Substitutions in a minibinder against the MscS C-terminal domain

The target is a bacterial protein containing the C-terminal domain of the mechanosensitive ion channel MscS.

Target sequence: MFIPTSVTIGYDAPWRQVQSLLLLAAERTPGLRKEPKPVVLQASLEDFYVKYTLLVCLERQQSRPFVFHALHANIQDLFNEYGVQIMSPNYVLDPAAPKVVAKKDWFAAPAHPDPPSGSSQQP

Starting binder: SEARRREIREHARELAGIFDRVIAKHQREIARLPPGDTERRRRLEQFVKNEKESKAEHMRRFAERLQ

Co-folded model of the target and the binder:
Amino acid sequence: MFIPTSVTIGYDAPWRQVQSLLLLAAERTPGLRKEPKPVVLQASLEDFYVKYTLLVCLERQQSRPFVFHALHANIQDLFNEYGVQIMSPNYVLDPAAPKVVAKKDWFAAPAHPDPPSGSSQQP
Amino acid sequence: SEARRREIREHARELAGIFDRVIAKHQREIARLPPGDTERRRRLEQFVKNEKESKAEHMRRFAERLQ
């Protein structure tokens, strides 16, 4: 069973890049089946953005919430890393500057990178 | 194995159905366009063409796995 998740991306992003980023996010996400391979389709051509839909199969259906949490985190990280803005579906005007998060800011306080196993966490 | 081949066919049919629904949605959008809206019509027609080509490529990949 193919399960969908979607992002809305401006026309200023090359569609081949968007497709590649979504497929790479799926590849990095544990709990997704490798066969059938994930599929990207451009589901809707809207006034200010394109809706891309990523279709995936789960290894275990009951893991869907946890797998999709990780998938969405990977999508956000990859799109931010490559400077591709994910737009609001209610957007009606292009922003003057890209709304992306630079890698140096991924772990703005109070977030921090995962500590090594067994380390104490601190504020 | 026959069970694996059955699963491949089921996924192919499911994915084809998803593509068909999206293509049909966009074809209905084209049908609703005013006759004078040539630029939006051109974009939507190209979009539908790309969706059909993508569907064909994915179906070919499933067919190859059944060989």
């Amino acid at each position: 069973m193919f399960i969908p998740t979607s992002v809305t991306i401006g026309y200023d992003a090359p569609w081949r890049q968007v497709q590649s980023l979504l497929l790479l996010a799926a590849e990095r996400t544990p709990g997704l089946r490798k066969e059938p391979k994930p599929v990207v389709l451009q589901a809707s051509l809207e006034d200010f953005y394109v809706k891309y839909t990523l279709l995936v199969c789960l290894e275990r259906q009951q893991s869907r919430p946890f797998v999709f949490h990780a998938l969405h985190a990977n999508i956000q990280d990859l799109f931010n890393e490559y400077g591709v803005q994910i737009m609001s579906p209610n957007y009606v005007l292009d922003p003057a500057a890209p709304k992306v998060v630079a890698k140096k800011d991924w772990f703005a306080a109070p977030a921090h990178p995962d500590p090594p196993s067994g380390s104490s966490q601190q504020p | 194995s026959e069970a694996r081949r059955r699963e491949i066919r089921e996924h192919a049919r499911e994915l084809a159905g998803i593509f068909d629904r999206v293509i049909a949605k966009h074809q209905r959008e084209i049908a609703r366009l005013p006759p004078g809206d040539t630029e939006r019509r051109r974009r939507l027609e190209q979009f539908v063409k790309n969706e059909k080509e993508s569907k064909a490529e994915h179906m070919r990949r499933f067919a190859e796995r059944l060989q």

Binding was never measured, and every structure and outcome here comes from computational prediction.

The first variant is R40E. The binder's Arg40, on its second helix, only grazes the target's Asp47. Put simply, R40E is predicted to make the binder hold the target much less tightly. No reliable pose emerges, so there are no new contacts to read. Putting a negative charge where a positive one lay near an aspartate plausibly causes repulsion. The starting binder remains the working design.

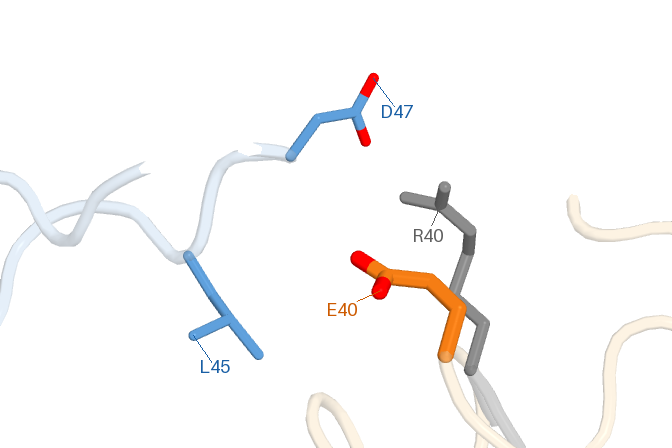
R40E overlaid on the earlier pose near target Leu45 and Asp47, with the old side chain gray, the new one orange and target residues blue. In every panel, a dashed line is a polar contact in that particular model; a bond that most other predictions lack is treated as absent in the text.

R40Y+R65Y replaces the same arginine along with Arg65, which lies against the target's Glu35 and forms a salt bridge with it. The predicted effect on binding is strongly negative. Again the binder has no dependable placement. Both changes remove a positive charge near a target acid, and either could be responsible.

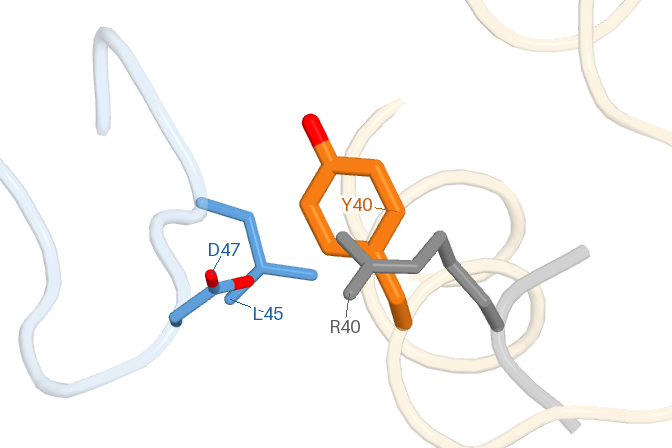
R40Y overlaid on the earlier pose, beside target Leu45 and Asp47.

H11P changes a histidine on the first helix that rests on the target's Pro36. In a word, the prediction is neutral. Proline keeps that contact, which suggests that the histidine ring is dispensable, even though proline usually strains a helix. His11 stays.

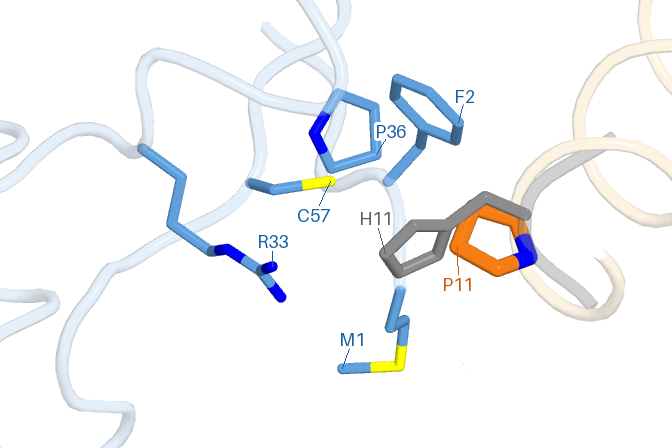
H11P with target Met1, Phe2, Arg33, Pro36 and Cys57.

V22I+R65I enlarges Val22, which sits against the target's Leu41 and Ala43, and removes the Arg65 salt bridge to target Glu35. As far as predicted binding goes, the pair is highly detrimental. The model cannot settle on a pose. Crowding at position 22 and the lost charge are both possible causes.

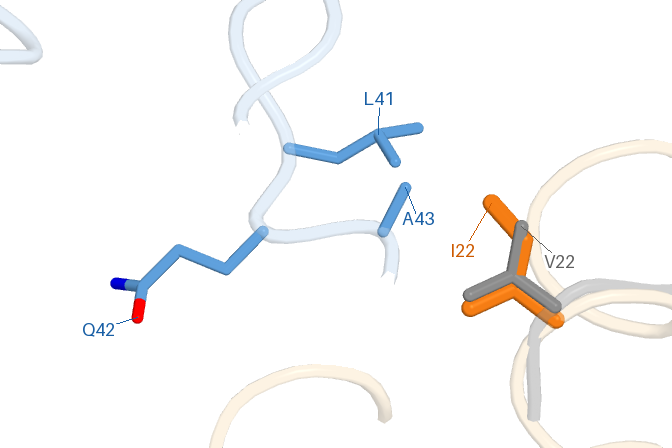
V22I overlaid on the earlier pose, with target Leu41, Gln42 and Ala43.

L15I alters a first-helix leucine that contacts the target's Phe2 and Val39. On this prediction, binding would be far weaker. No trustworthy pose remains. Isoleucine is as large and as hydrophobic as leucine but branches closer to the backbone, so this site probably demands a particular shape.

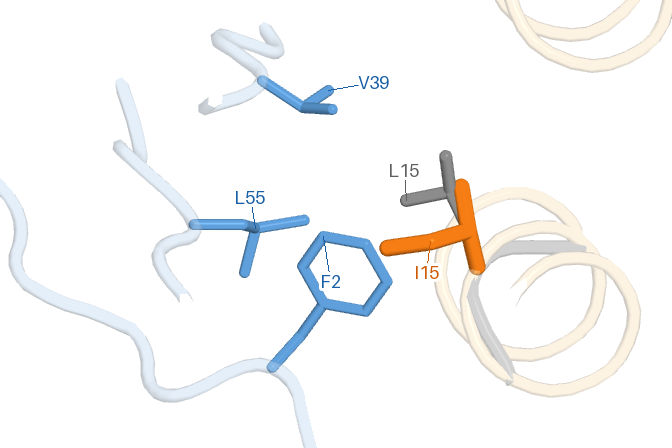
L15I overlaid on the earlier pose, among target Phe2, Val39 and Leu55.

F47M replaces a second-helix phenylalanine lying against the target's Gln42 and Leu45. The modelled binder sticks more tightly. Methionine keeps both contacts, and its flexible chain may fit this surface more easily than a rigid ring. Elsewhere, the binder's Arg61 gains a salt bridge to target Glu35, while its Lys25 loses a hydrogen bond to target Ser44. F47M enters the working design.

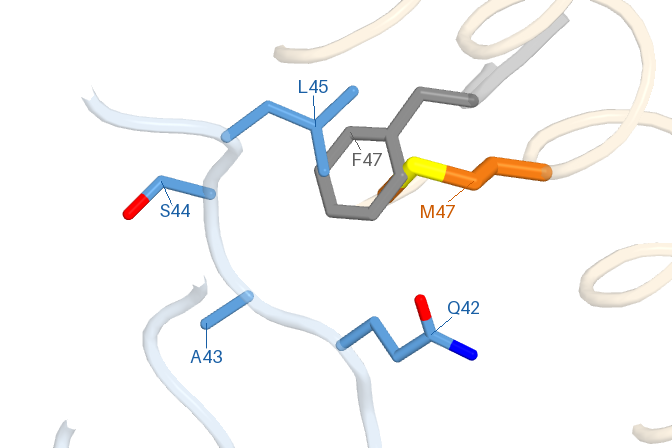
F47M with target Gln42, Ala43, Ser44 and Leu45.

V22A+F62I shrinks Val22, now only brushing the target's Leu41, and Phe62, which covers the target's Pro36. The computed effect on binding is sharply negative. Ala22 still brushes the leucine, but Ile62 has no lasting contact and the Arg61 salt bridge disappears. Aromatic rings stack well on proline, so losing the ring is a reasonable suspect, though the smaller residue at 22 may contribute.

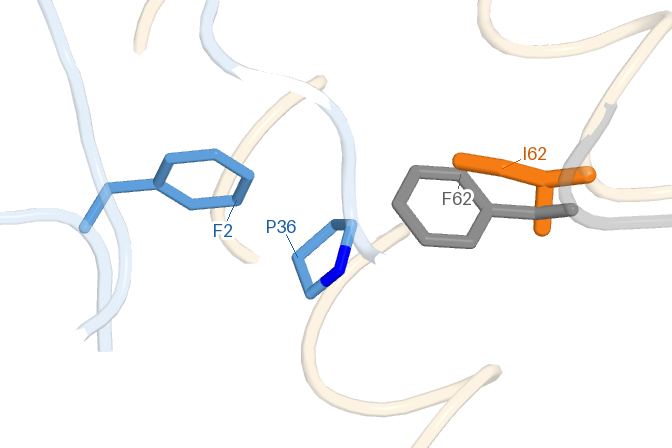
F62I with target Phe2 and Pro36.

F19I+R61N changes Phe19, which spans the target's Val39 and Leu41, and Arg61, which pairs with target Glu35 while lying against the like-charged Lys37. The one-word summary of the prediction is worse. Ile19 reaches only Leu41, and Asn61 makes no stable contact. Reduced hydrophobic cover and the missing salt bridge could each explain the drop.

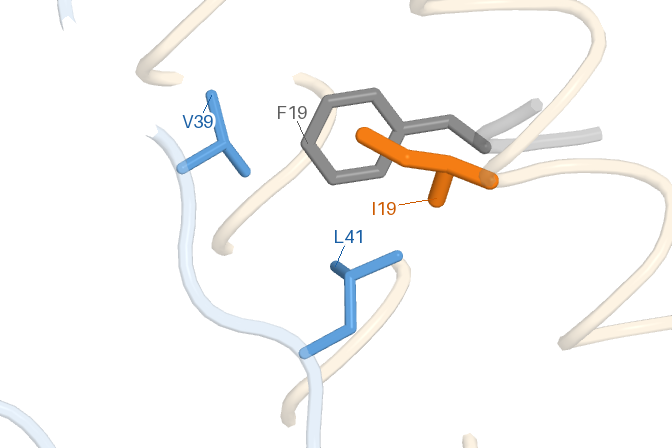
F19I with target Val39 and Leu41.

E14A+R61I removes the same arginine together with Glu14, which lies against the target's Met1 and Phe2 and hydrogen bonds to the Phe2 backbone. For binding, this pair is predicted to be detrimental. Ala14 just grazes target Phe2, and Ile61 just grazes target Lys37. Neither can form a hydrogen bond through its side chain, so two polar links go at once and the cost cannot be divided.

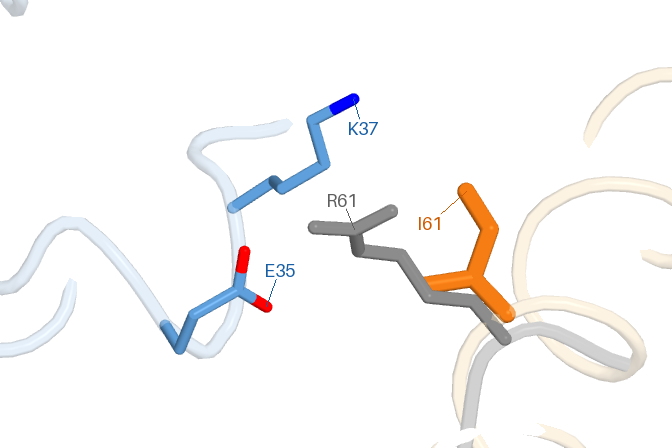
R61I with target Glu35 and Lys37.

H26N+E51N replaces His26, which contacts the target's Ala43 and hydrogen bonds to its backbone, and Glu51, which hardly reaches the target's Gln42. By this prediction, binding would be stronger. Asn26 touches the target only lightly, while Asn51 hydrogen bonds to the Gln42 backbone. The binder's Val22 settles against target Leu41 and Ala43, and its Met47 reaches target Ser44, although the Arg61 salt bridge and a Lys25 backbone hydrogen bond are lost. The short amides may let both helices sit closer to this strand. Both substitutions are carried forward, with the credit shared.

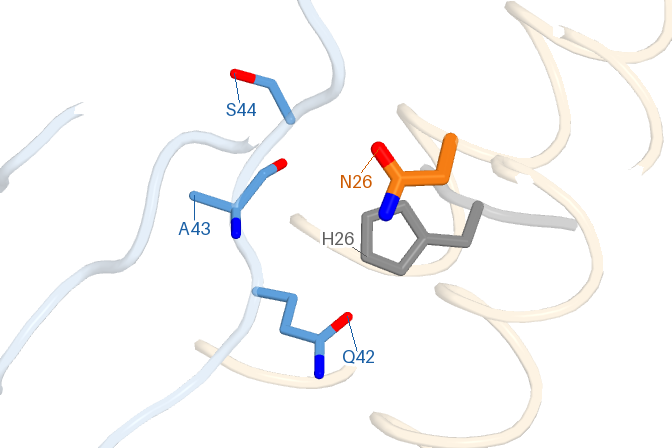
H26N with target Gln42, Ala43 and Ser44.

L15Y+H58I changes Leu15, on the target's Phe2 and Val39, and His58, also on Val39. Simply put, the predicted grip is much looser. Tyr15 keeps the old contacts, adds target Pro36 and hydrogen bonds to the target's Lys37 backbone, while Ile58 retains Val39. Despite further new contacts, the binder's Glu7 loses its salt bridge to target Arg33, and Glu14 loses target Met1 and the Phe2 hydrogen bond. The larger ring may displace the first helix, though His58 could matter too.

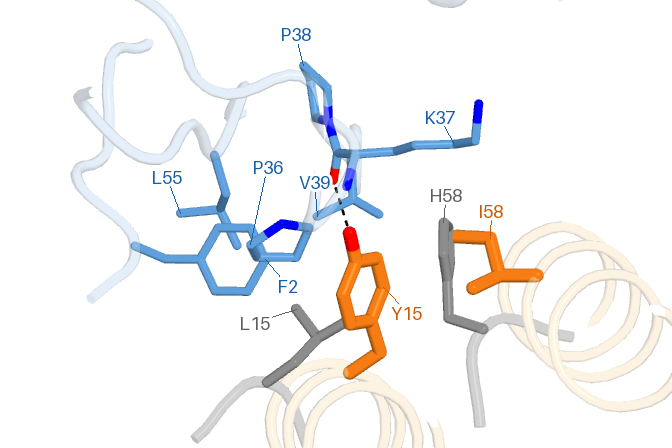
L15Y+H58I with target Phe2, Pro36, Lys37, Pro38, Val39 and Leu55.

H11N+E64R replaces His11, on the target's Pro36, and Glu64, which has no regular target contact. The expected effect on binding is neutral. Asn11 keeps the proline contact and Arg64 stays clear of the target, consistent with two tolerant positions. Neither substitution is kept.

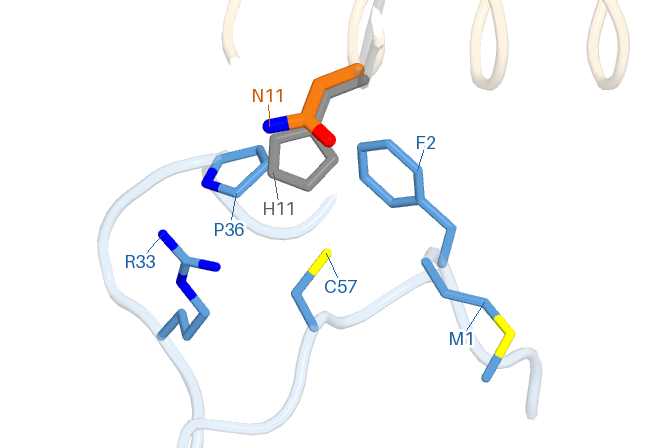
H11N with target Met1, Phe2, Arg33, Pro36 and Cys57.

L15F+F19M alters the neighboring hydrophobic residues that share the target's Val39, with Leu15 also on target Phe2 and Phe19 on target Leu41. The prediction can be summed up as much worse. Phe15 keeps both partners, but Met19 loses Val39, as isoleucine did. A new hydrogen bond from Asn26 to the target's Ala43 backbone does not compensate. A poor fit at 15, shorter reach at 19, or both may be to blame.

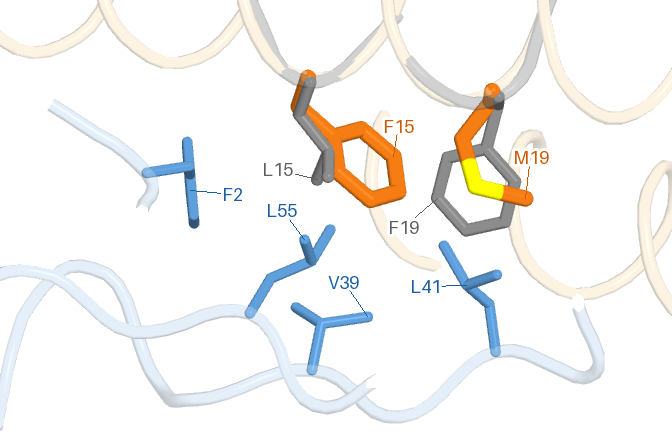
L15F+F19M with target Phe2, Val39, Leu41 and Leu55, the old binder overlaid on the new pose.

R43I+M47F changes Arg43, which lies on the target's Tyr11 and Leu45, and reverts Met47, which contacts target Gln42, Ser44 and Leu45. Where predicted binding is concerned, the pair is neutral. Ile43 touches only Leu45, and Phe47 trades Ser44 for target Val50. The binder's Arg40 moves its backbone hydrogen bond from target Leu45 to Asp47, among other exchanges. Gains and losses seem to cancel, and the working design is unchanged.

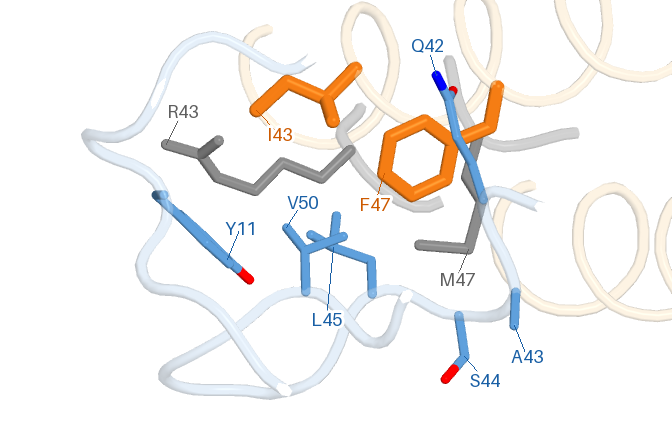
R43I+M47F with target Tyr11, Gln42, Ser44, Leu45 and Val50.

E14F replaces the glutamate that contacts the target's Met1 and hydrogen bonds to its Phe2 backbone. According to the model, binding would be far weaker. Phe14 lies against target Phe2, as His11 now does, but the Met1 contact and the hydrogen bond are gone. Alanine lacked them too, which suggests that this position needs a polar anchor more than hydrophobic bulk.

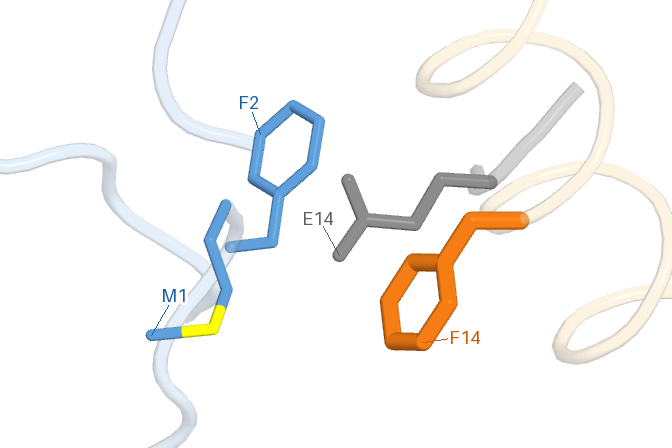
E14F with target Met1 and Phe2.

R43I+R60A again changes Arg43, on the target's Tyr11 and Leu45, this time with Arg60, which makes no consistent target contact. In plain terms, the binder is predicted to stick more tightly. Ile43 keeps both partners and Met47 extends to target Val50. Isoleucine may suit this hydrophobic patch when methionine is beside it, while alanine may stabilize the helix. Neither change is tested alone, and both join the working design.

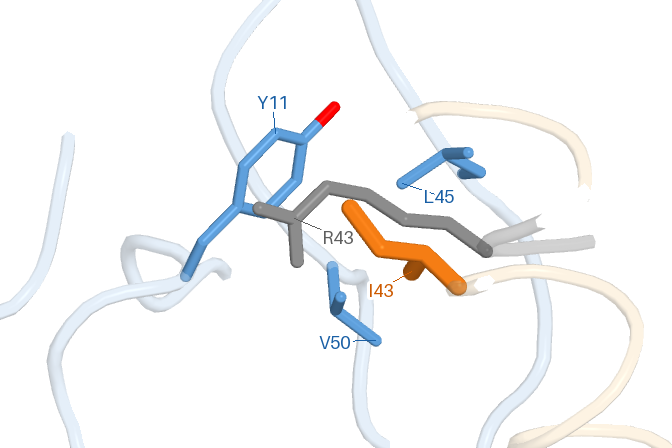
R43I with target Tyr11, Leu45 and Val50.

N26F+N51I replaces Asn26, lightly touching the target's Gln42, Ala43 and Ser44, and Asn51, hydrogen bonded to the Gln42 backbone. The predicted effect on binding is very negative. Phe26 spreads over target Ala43, Ser44 and Leu45, but Ile51 loses the hydrogen bond and hardly reaches the target. Although Lys25 regains its bond to target Ser44, Val22 comes away from its partners and Arg40 from target Leu45. Bulky nonpolar groups may prop the helices off this strand.

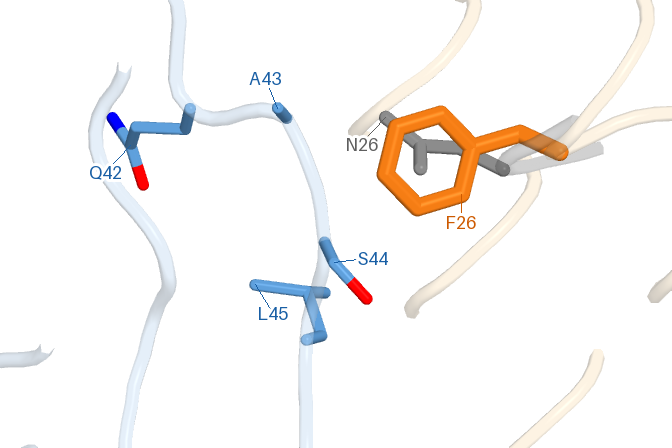
N26F with target Gln42, Ala43, Ser44 and Leu45.

S54G removes a serine side chain that skims the target's Val40. One word for the predicted change is neutral. Gly54 has no persistent contact, and the serine evidently contributes little. Ser54 stays.

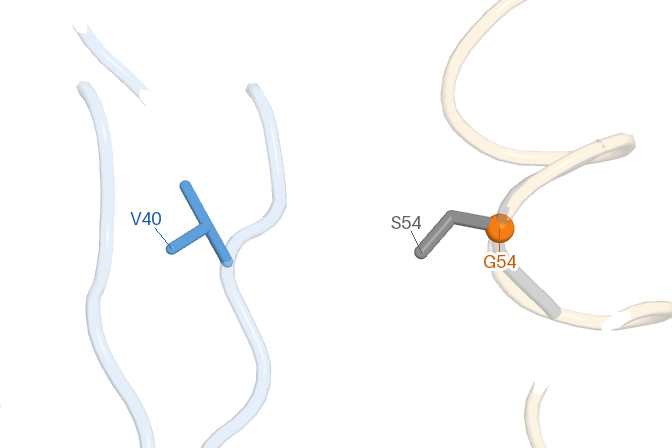
S54G beside target Val40.

The best design overall carries H26N+R43I+F47M+E51N+R60A. It has a confidently modelled interface and is predicted to bind far better than the starting binder.

Final binder: SEARRREIREHARELAGIFDRVIAKNQREIARLPPGDTERRRILEQMVKNNKESKAEHMARFAERLQ

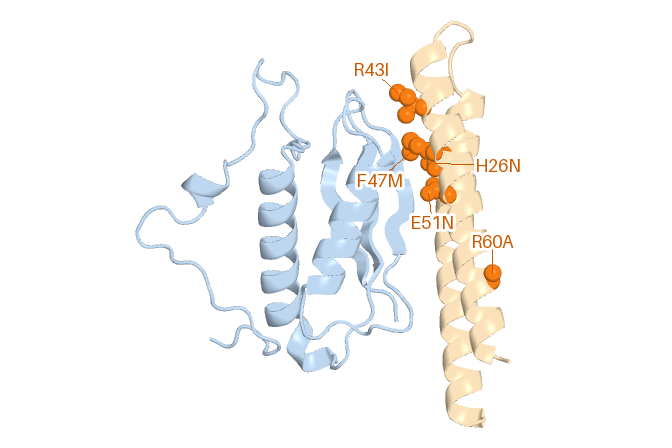
The whole final complex, with the target pale blue, the binder pale orange and side chains that differ from the start as orange spheres.

The predictions favor a closely fitted hydrophobic row on the binder's first helix: Leu15, Phe19 and Val22, against the target's Phe2, Val39, Leu41 and Ala43. The case is firmest for leucine at 15, since the other two were changed only in pairs. On the second helix, they favor Ile43 and Met47 around target Leu45, and probably an aromatic ring at 62 on target Pro36.

Among the binder's polar residues, the predictions favor Glu14 and Asn51 for hydrogen bonds to the target backbone, with a small amide at 26. Arg40 is worth keeping, as it ends up bonded to the backbone of target Leu45 and Glu46, and so, less certainly, is Arg65 opposite target Glu35. Binder positions 11, 54 and 64 appear tolerant. The changes to avoid are an acid at 40, a different shape at 15, and hydrophobic bulk in place of a backbone hydrogen bond, even where it adds contacts.